Biochemist: The target is a Streptomyces peptidoglycan binding-like domain-containing protein: MKFGPKFAAVFVSAGLLTAGAGVAPAGAASTATPQCTRQIQMKPVAEYSYYMMIPKSSSTVKCLLKEGNKNSGVVALQTALKFCYGADIVVDGDYGSRTASALHRVQMIYLFPEQSELWDGVYGPATANSIKFPWHRSNGEIMSTCTRRDGSG

The starting minibinder is: LSAEELQEVFDSIMALVKKGNEKNKAAKKKNPDVSVLSEEDLAKARVRARELIQEAVANGATTPAAVASRALRKLFRELDRQQKAGMKHNPSAQ

Structure prediction before any mutation:
Amino acid sequence: MKFGPKFAAVFVSAGLLTAGAGVAPAGAASTATPQCTRQIQMKPVAEYSYYMMIPKSSSTVKCLLKEGNKNSGVVALQTALKFCYGADIVVDGDYGSRTASALHRVQMIYLFPEQSELWDGVYGPATANSIKFPWHRSNGEIMSTCTRRDGSG
Amino acid sequence: LSAEELQEVFDSIMALVKKGNEKNKAAKKKNPDVSVLSEEDLAKARVRARELIQEAVANGATTPAAVASRALRKLFRELDRQQKAGMKHNPSAQ
């Protein structure tokens, strides 16, 4: 396949194959990615009082949210979708089909336009690393500033 | 970049546009607010993709990957703005 090697390697293959090769065997226990069950405040700039609300498991921000989940981690995600990406959704902590569709659109257009395997409407570690969250003032007011959780972007 | 390489970039971009549109069609079954590109929209997207490929080359992209990345990202953001503008023009839809 002459076409495939030239572009497939650039668009999809090298990063995906490397990630797939490093992942636990198929059918292994699901301990690799815990579920997000809450949200946590994270400062984009340590010296300032501004903060972002980030989905979190009991132990890590590298956690999973998907359709059917109902918790404050979903609130953090919906807030990001609404205020940084203009999603027309309700921030209600209920990961329904509208939240999944909103995330799918953000994944396709803003986060991973070249990685269609990531257009799945599921919040996982790759999405958590790439999605932008709104900054909040100390009184809780949402600002127009949006960055990745590490303050970049 | 050769004409063959630019054609392969174009084909790759349109494959991703079509794949995104098929995912949107499937998502629309559960969420009717999801926008789907018409055949007319896809025809316009093909024309626009060629323009954006030429623009990426003119602005210094030197590899097929760089051209594809720049053109695809711009195209998807333009299509998203057009869909959002259509929704705002018809506010009763939301």

Where do they meet?

Structural biologist: Mainly along target residues Ser97 to Trp119, where nonpolar Met108, Ile109, Pro113 and Trp119 mix with charged Arg98, Arg105 and Glu114. The binder engages them through helices 1 and 3 and adjoining loops. All structures and outcomes here are predictions, unsupported by experiment.

Biochemist: Binder Arg73, in helix 3, touches target Pro113 and pairs with Glu114. What does Arg73Glu do?

Structural biologist: Computed binding goes down sharply, and no reliable pose emerges. The new carboxylate probably repels target Glu114.

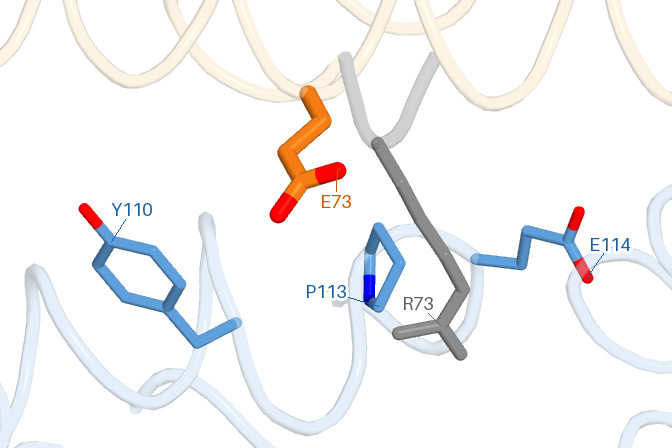
Arg73Glu, with the old side chain gray, the new one orange, and target Tyr110, Pro113 and Glu114 blue. In every panel, a dashed line is a polar contact in that particular model; the text goes by what most predictions agree on, which may be fewer bonds.

Biochemist: And Arg50Glu, in helix 2, where arginine has no consistent target contact?

Structural biologist: Predicted affinity increases, making this the current lead. The pose shifts, and Glu50 meets target Lys2 and Phe3, hydrogen-bonding to the latter's backbone. An acid may suit that lysine's neighborhood better. Binder Arg73 loses its salt bridge, which therefore seems dispensable.

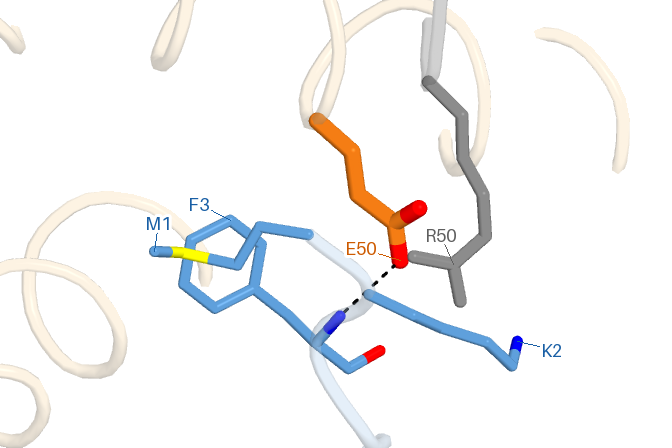
Arg50Glu with target Met1, Lys2 and Phe3.

Biochemist: Phe10Leu/Asp80Leu? Phe10 in helix 1 touches target Phe3; Asp80 in helix 3 pairs with target Arg105, touches Ile109 and hydrogen-bonds to Tyr110.

Structural biologist: It is a far poorer predicted binder and cannot be placed confidently. Losing the aspartate's polar interactions is a plausible cause, but neither substitution is isolated.

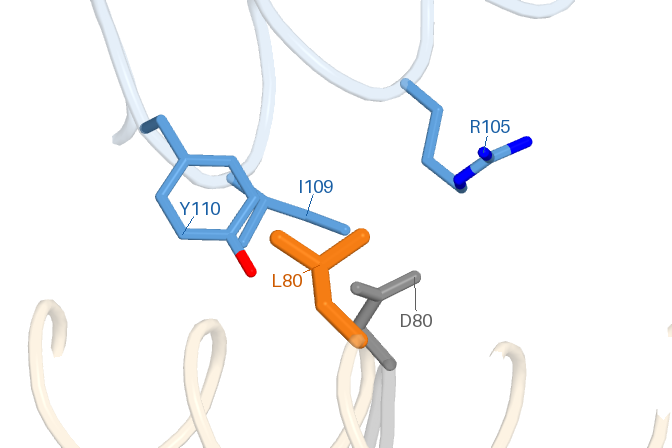
Asp80Leu, overlaid on the earlier pose, with target Arg105, Ile109 and Tyr110.

Biochemist: Ile53Glu/Ser69Asp? Ile53 in helix 2 rests against target Phe3, and Ser69 in helix 3 hydrogen-bonds to target Glu114.

Structural biologist: That ranks far worse. In a shifted pose, Glu53 has no stable partner, while Asp69 bonds to target Glu114 through its backbone but brings like charges together. Repulsion and lost packing could both contribute.

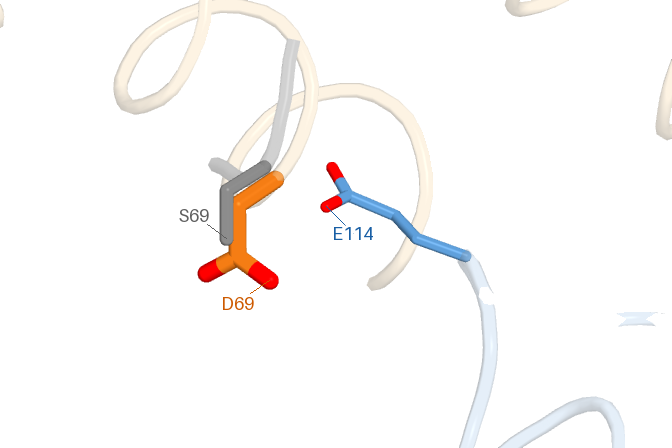
Ser69Asp with target Glu114.

Biochemist: What about Gln54Leu, in helix 2, where glutamine grazes target Met1?

Structural biologist: Predicted affinity decreases greatly. Leucine makes no lasting target contact, and so small a contact change doesn't explain the drop.

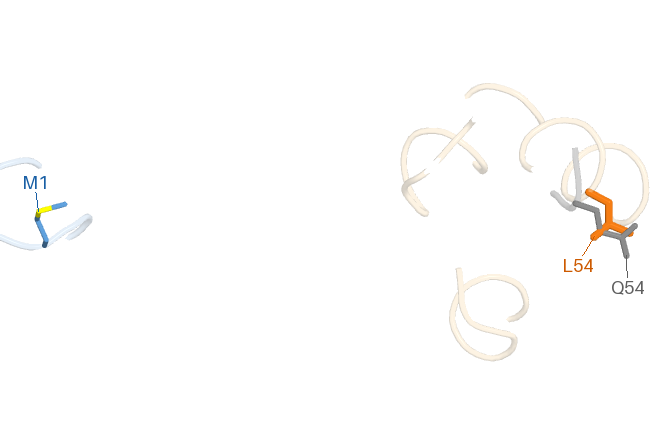
Gln54Leu with target Met1.

Biochemist: Ala27Leu/Leu72Val? Ala27 in helix 1 brushes target Ser101; Leu72 in helix 3 lies against target Pro113 and Glu114.

Structural biologist: This variant ranks better and becomes the current lead. Leu27 reaches target His104, while Val72 keeps only Glu114. The added packing may outweigh hydrogen bonds lost elsewhere, though neither substitution can take sole credit.

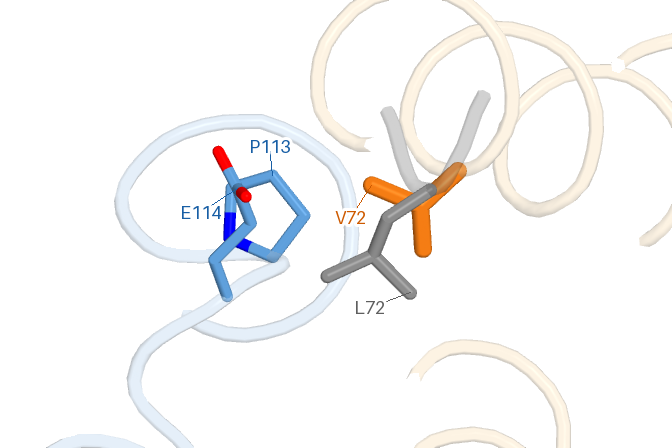
Leu72Val with target Pro113 and Glu114.

Biochemist: Binder Ala85, in the loop after helix 3, has no regular target partner. How does Ala85Leu fare?

Structural biologist: Computed binding goes up, so it is carried forward. Leucine settles against target Met108, probably burying more nonpolar surface. The pose also shifts, and binder Asn31 gains hydrogen bonds to target Ser97.

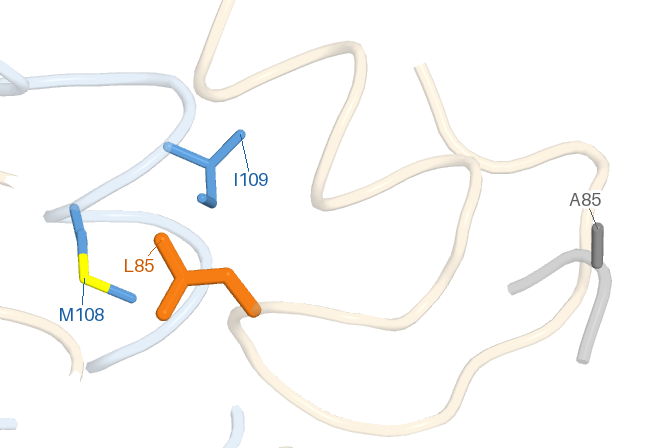
Ala85Leu with target Met108 and Ile109, the old binder overlaid on the new pose.

Biochemist: Asn24Gln, in helix 1, where asparagine hydrogen-bonds to target His104?

Structural biologist: It ranks about the same, and such ties leave the current lead in place. Glutamine only skims target His104 and Met108, suggesting that the bond is expendable.

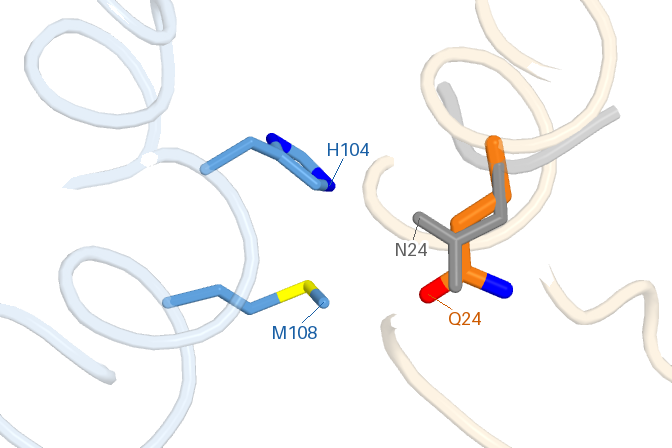
Asn24Gln with target His104 and Met108.

Biochemist: Lys19His? That helix 1 lysine leans on target Ser116 and Trp119.

Structural biologist: Predicted affinity holds steady. Histidine covers the same residues, so packing may matter more here than charge.

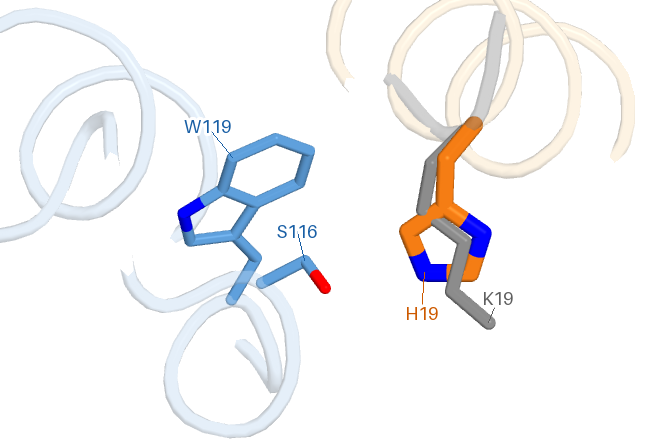
Lys19His with target Ser116 and Trp119, the old binder overlaid on the new pose.

Biochemist: And Ala68Thr, in helix 3, where alanine just reaches target Glu114?

Structural biologist: Computed binding hardly moves. Threonine's contact is equally marginal, as might be expected at the interface's edge.

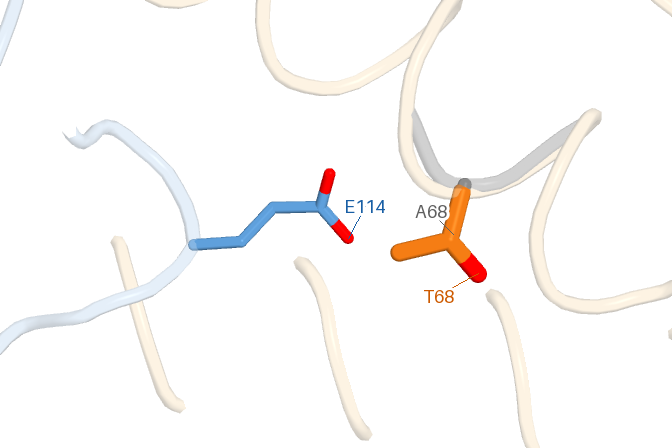
Ala68Thr with target Glu114.

Biochemist: Asn90Glu? This asparagine in the binder's tail sits against target Gly86, their backbones hydrogen-bonded.

Structural biologist: The ranking is essentially unchanged. The packing goes but the hydrogen bond survives, presumably because it needs no particular side chain.

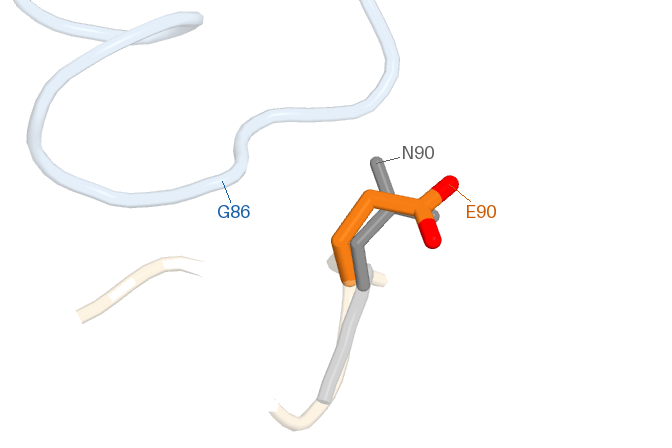
Asn90Glu with target Gly86, the old binder overlaid on the new pose.

Biochemist: Binder Gly20, in helix 1, lightly touches target Met108 and Trp119. What happens with Gly20Tyr?

Structural biologist: It is expected to reduce affinity. Tyrosine contacts target Met108, Ile109 and Trp119, but the pose shifts: binder Phe76 loses target Met108, and binder Asn24 its hydrogen bond. The ring probably crowds an already fitted patch.

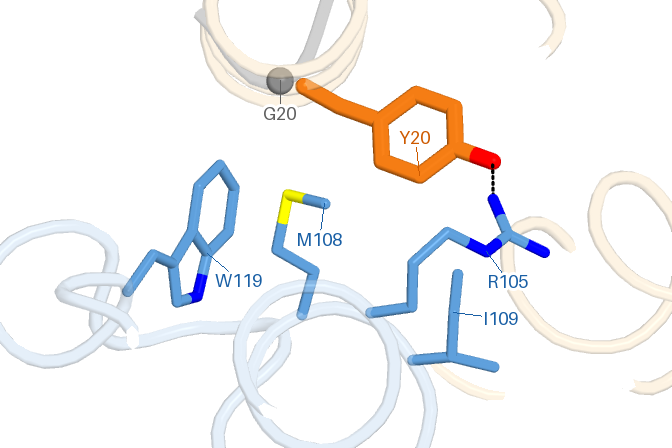
Gly20Tyr with target Arg105, Met108, Ile109 and Trp119.

Biochemist: Val72Leu/Met87Gln? Val72 touches target Glu114, and Met87 in the tail lies across target Ser101, Ala102 and Arg105.

Structural biologist: This is a poorer predicted binder. The pose moves, and Leu72 regains target Pro113, but Gln87 finds no steady partner. Lost methionine packing may be responsible, although the restored leucine could contribute.

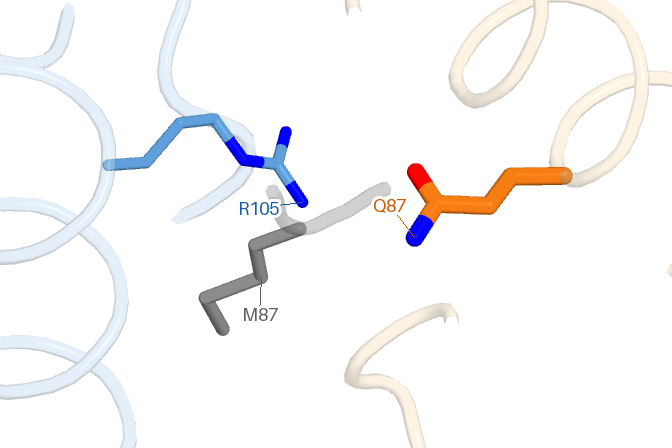
Met87Gln with target Arg105, the old binder overlaid on the new pose.

Biochemist: What of Ser69Arg, replacing the serine that hydrogen-bonds to target Glu114?

Structural biologist: Predicted affinity stays level. Arginine forms a salt bridge with that glutamate while binder Val72 loses contact with it, so gain and loss may cancel.

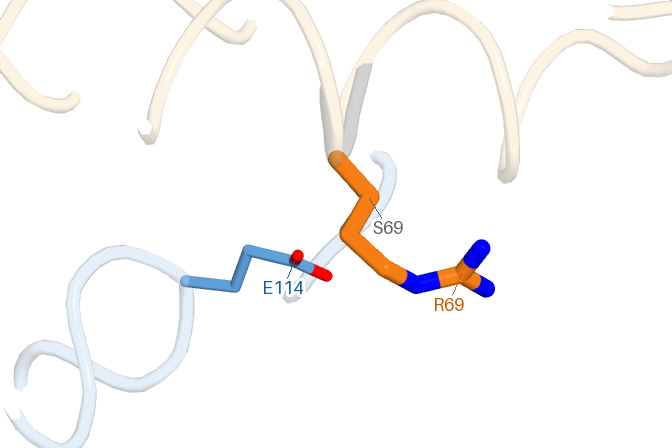
Ser69Arg with target Glu114, the old binder overlaid on the new pose.

Biochemist: And Ser69Gln, replacing that same hydrogen-bonded serine?

Structural biologist: It ranks alongside the current lead. Glutamine rests against target Glu114 without the bond. The position seems tolerant, with negative charge the possible exception.

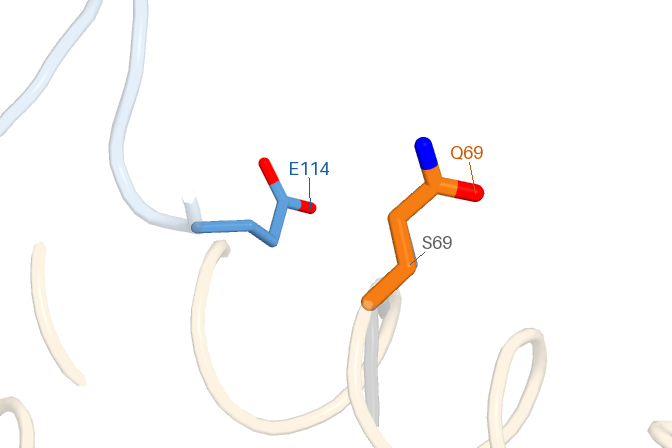
Ser69Gln with target Glu114.

Biochemist: Lys23Arg, in helix 1, where lysine contacts target His104 and Trp119?

Structural biologist: Computed binding is much the same. Arginine keeps target His104 and trades packing against Trp119 for a hydrogen bond to its backbone, apparently an even exchange.

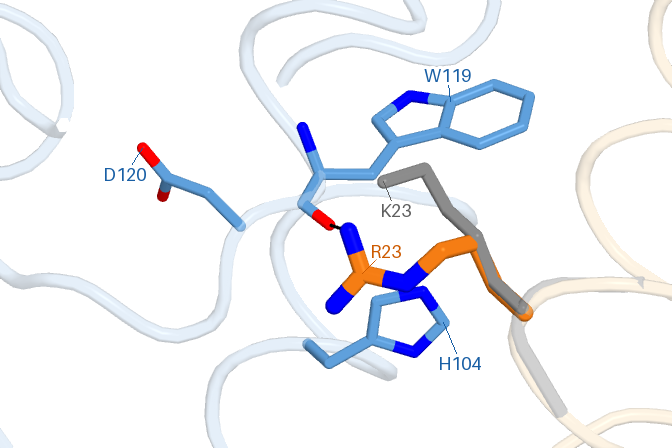
Lys23Arg with target His104, Trp119 and Asp120.

Biochemist: Ala93Tyr, near the binder's C-terminus, where alanine touches target Tyr85?

Structural biologist: No real change in affinity is expected. Tyrosine lies against target Phe83 and Gly86 instead, perhaps just relocating a peripheral contact.

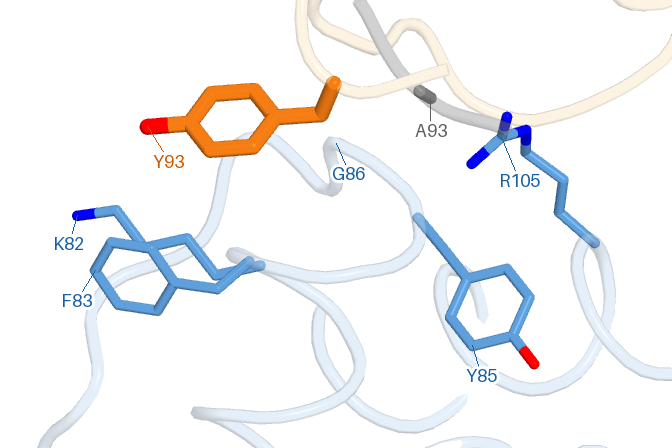
Ala93Tyr with target Phe83, Tyr85 and Gly86.

Biochemist: Met87Ser/His89Phe? In the tail, Met87 covers target Ser101, Ala102 and Arg105, while binder His89 touches and hydrogen-bonds to that arginine.

Structural biologist: Predicted affinity decreases. In a shifted pose, Ser87 touches target Ser101 and bonds to Arg105 through its own backbone; Phe89 contacts target Gly86 and Arg105. Serine offers less packing and phenylalanine's ring cannot keep histidine's hydrogen bond, so either could be responsible.

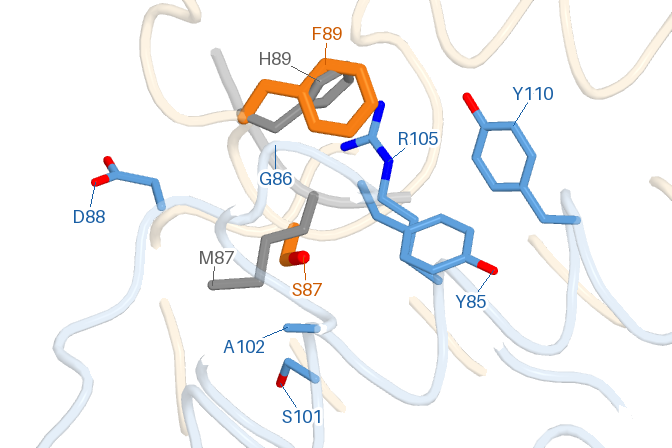
Met87Ser/His89Phe with target Gly86, Ser101, Ala102 and Arg105, the old binder overlaid on the new pose.

Biochemist: Which design ranks best overall?

Structural biologist: Arg50Glu/Ala27Leu/Leu72Val/Ala85Leu, a far better predicted binder than the start, with a confidently modelled interface: LSAEELQEVFDSIMALVKKGNEKNKALKKKNPDVSVLSEEDLAKARVRAEELIQEAVANGATTPAAVASRAVRKLFRELDRQQKLGMKHNPSAQ

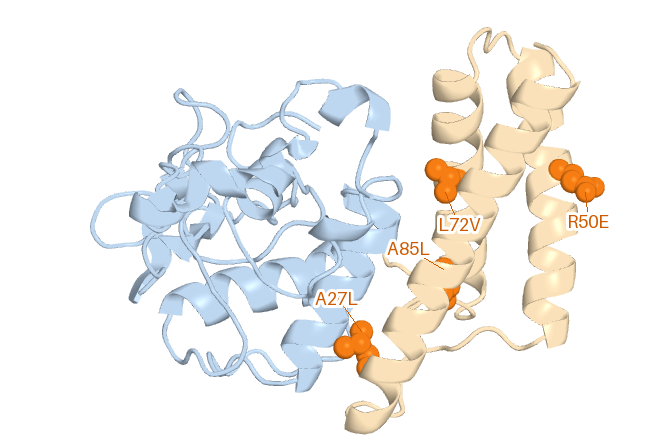
The final complex, target pale blue and binder pale orange, with side chains that differ from the start as orange spheres.

Biochemist: So what does this target want from a binder?

Structural biologist: The predictions favor a nonpolar center with polar partners around it. Binder Phe76, never varied, covers target Met108, Ile109, Pro113 and Trp119, and binder Leu85 extends the coverage of Met108. Binder Leu27 and Val72 are favored as a pair. Around target Arg105, the models favor keeping the binder's acidic Asp80, nonpolar Met87 and hydrogen-bonding His89, though that evidence comes from paired substitutions. Glutamate is preferred over arginine at binder position 50, even though its contacts do not persist in the final interface.

Binder positions 19, 23, 24, 68, 90 and 93 tolerate the replacements tried, and 69 accepts serine, glutamine or arginine. The predictions argue against an acid near target Glu114, at binder position 73 and possibly 69, against a bulky ring at 20 and, for unclear reasons, against leucine at 54.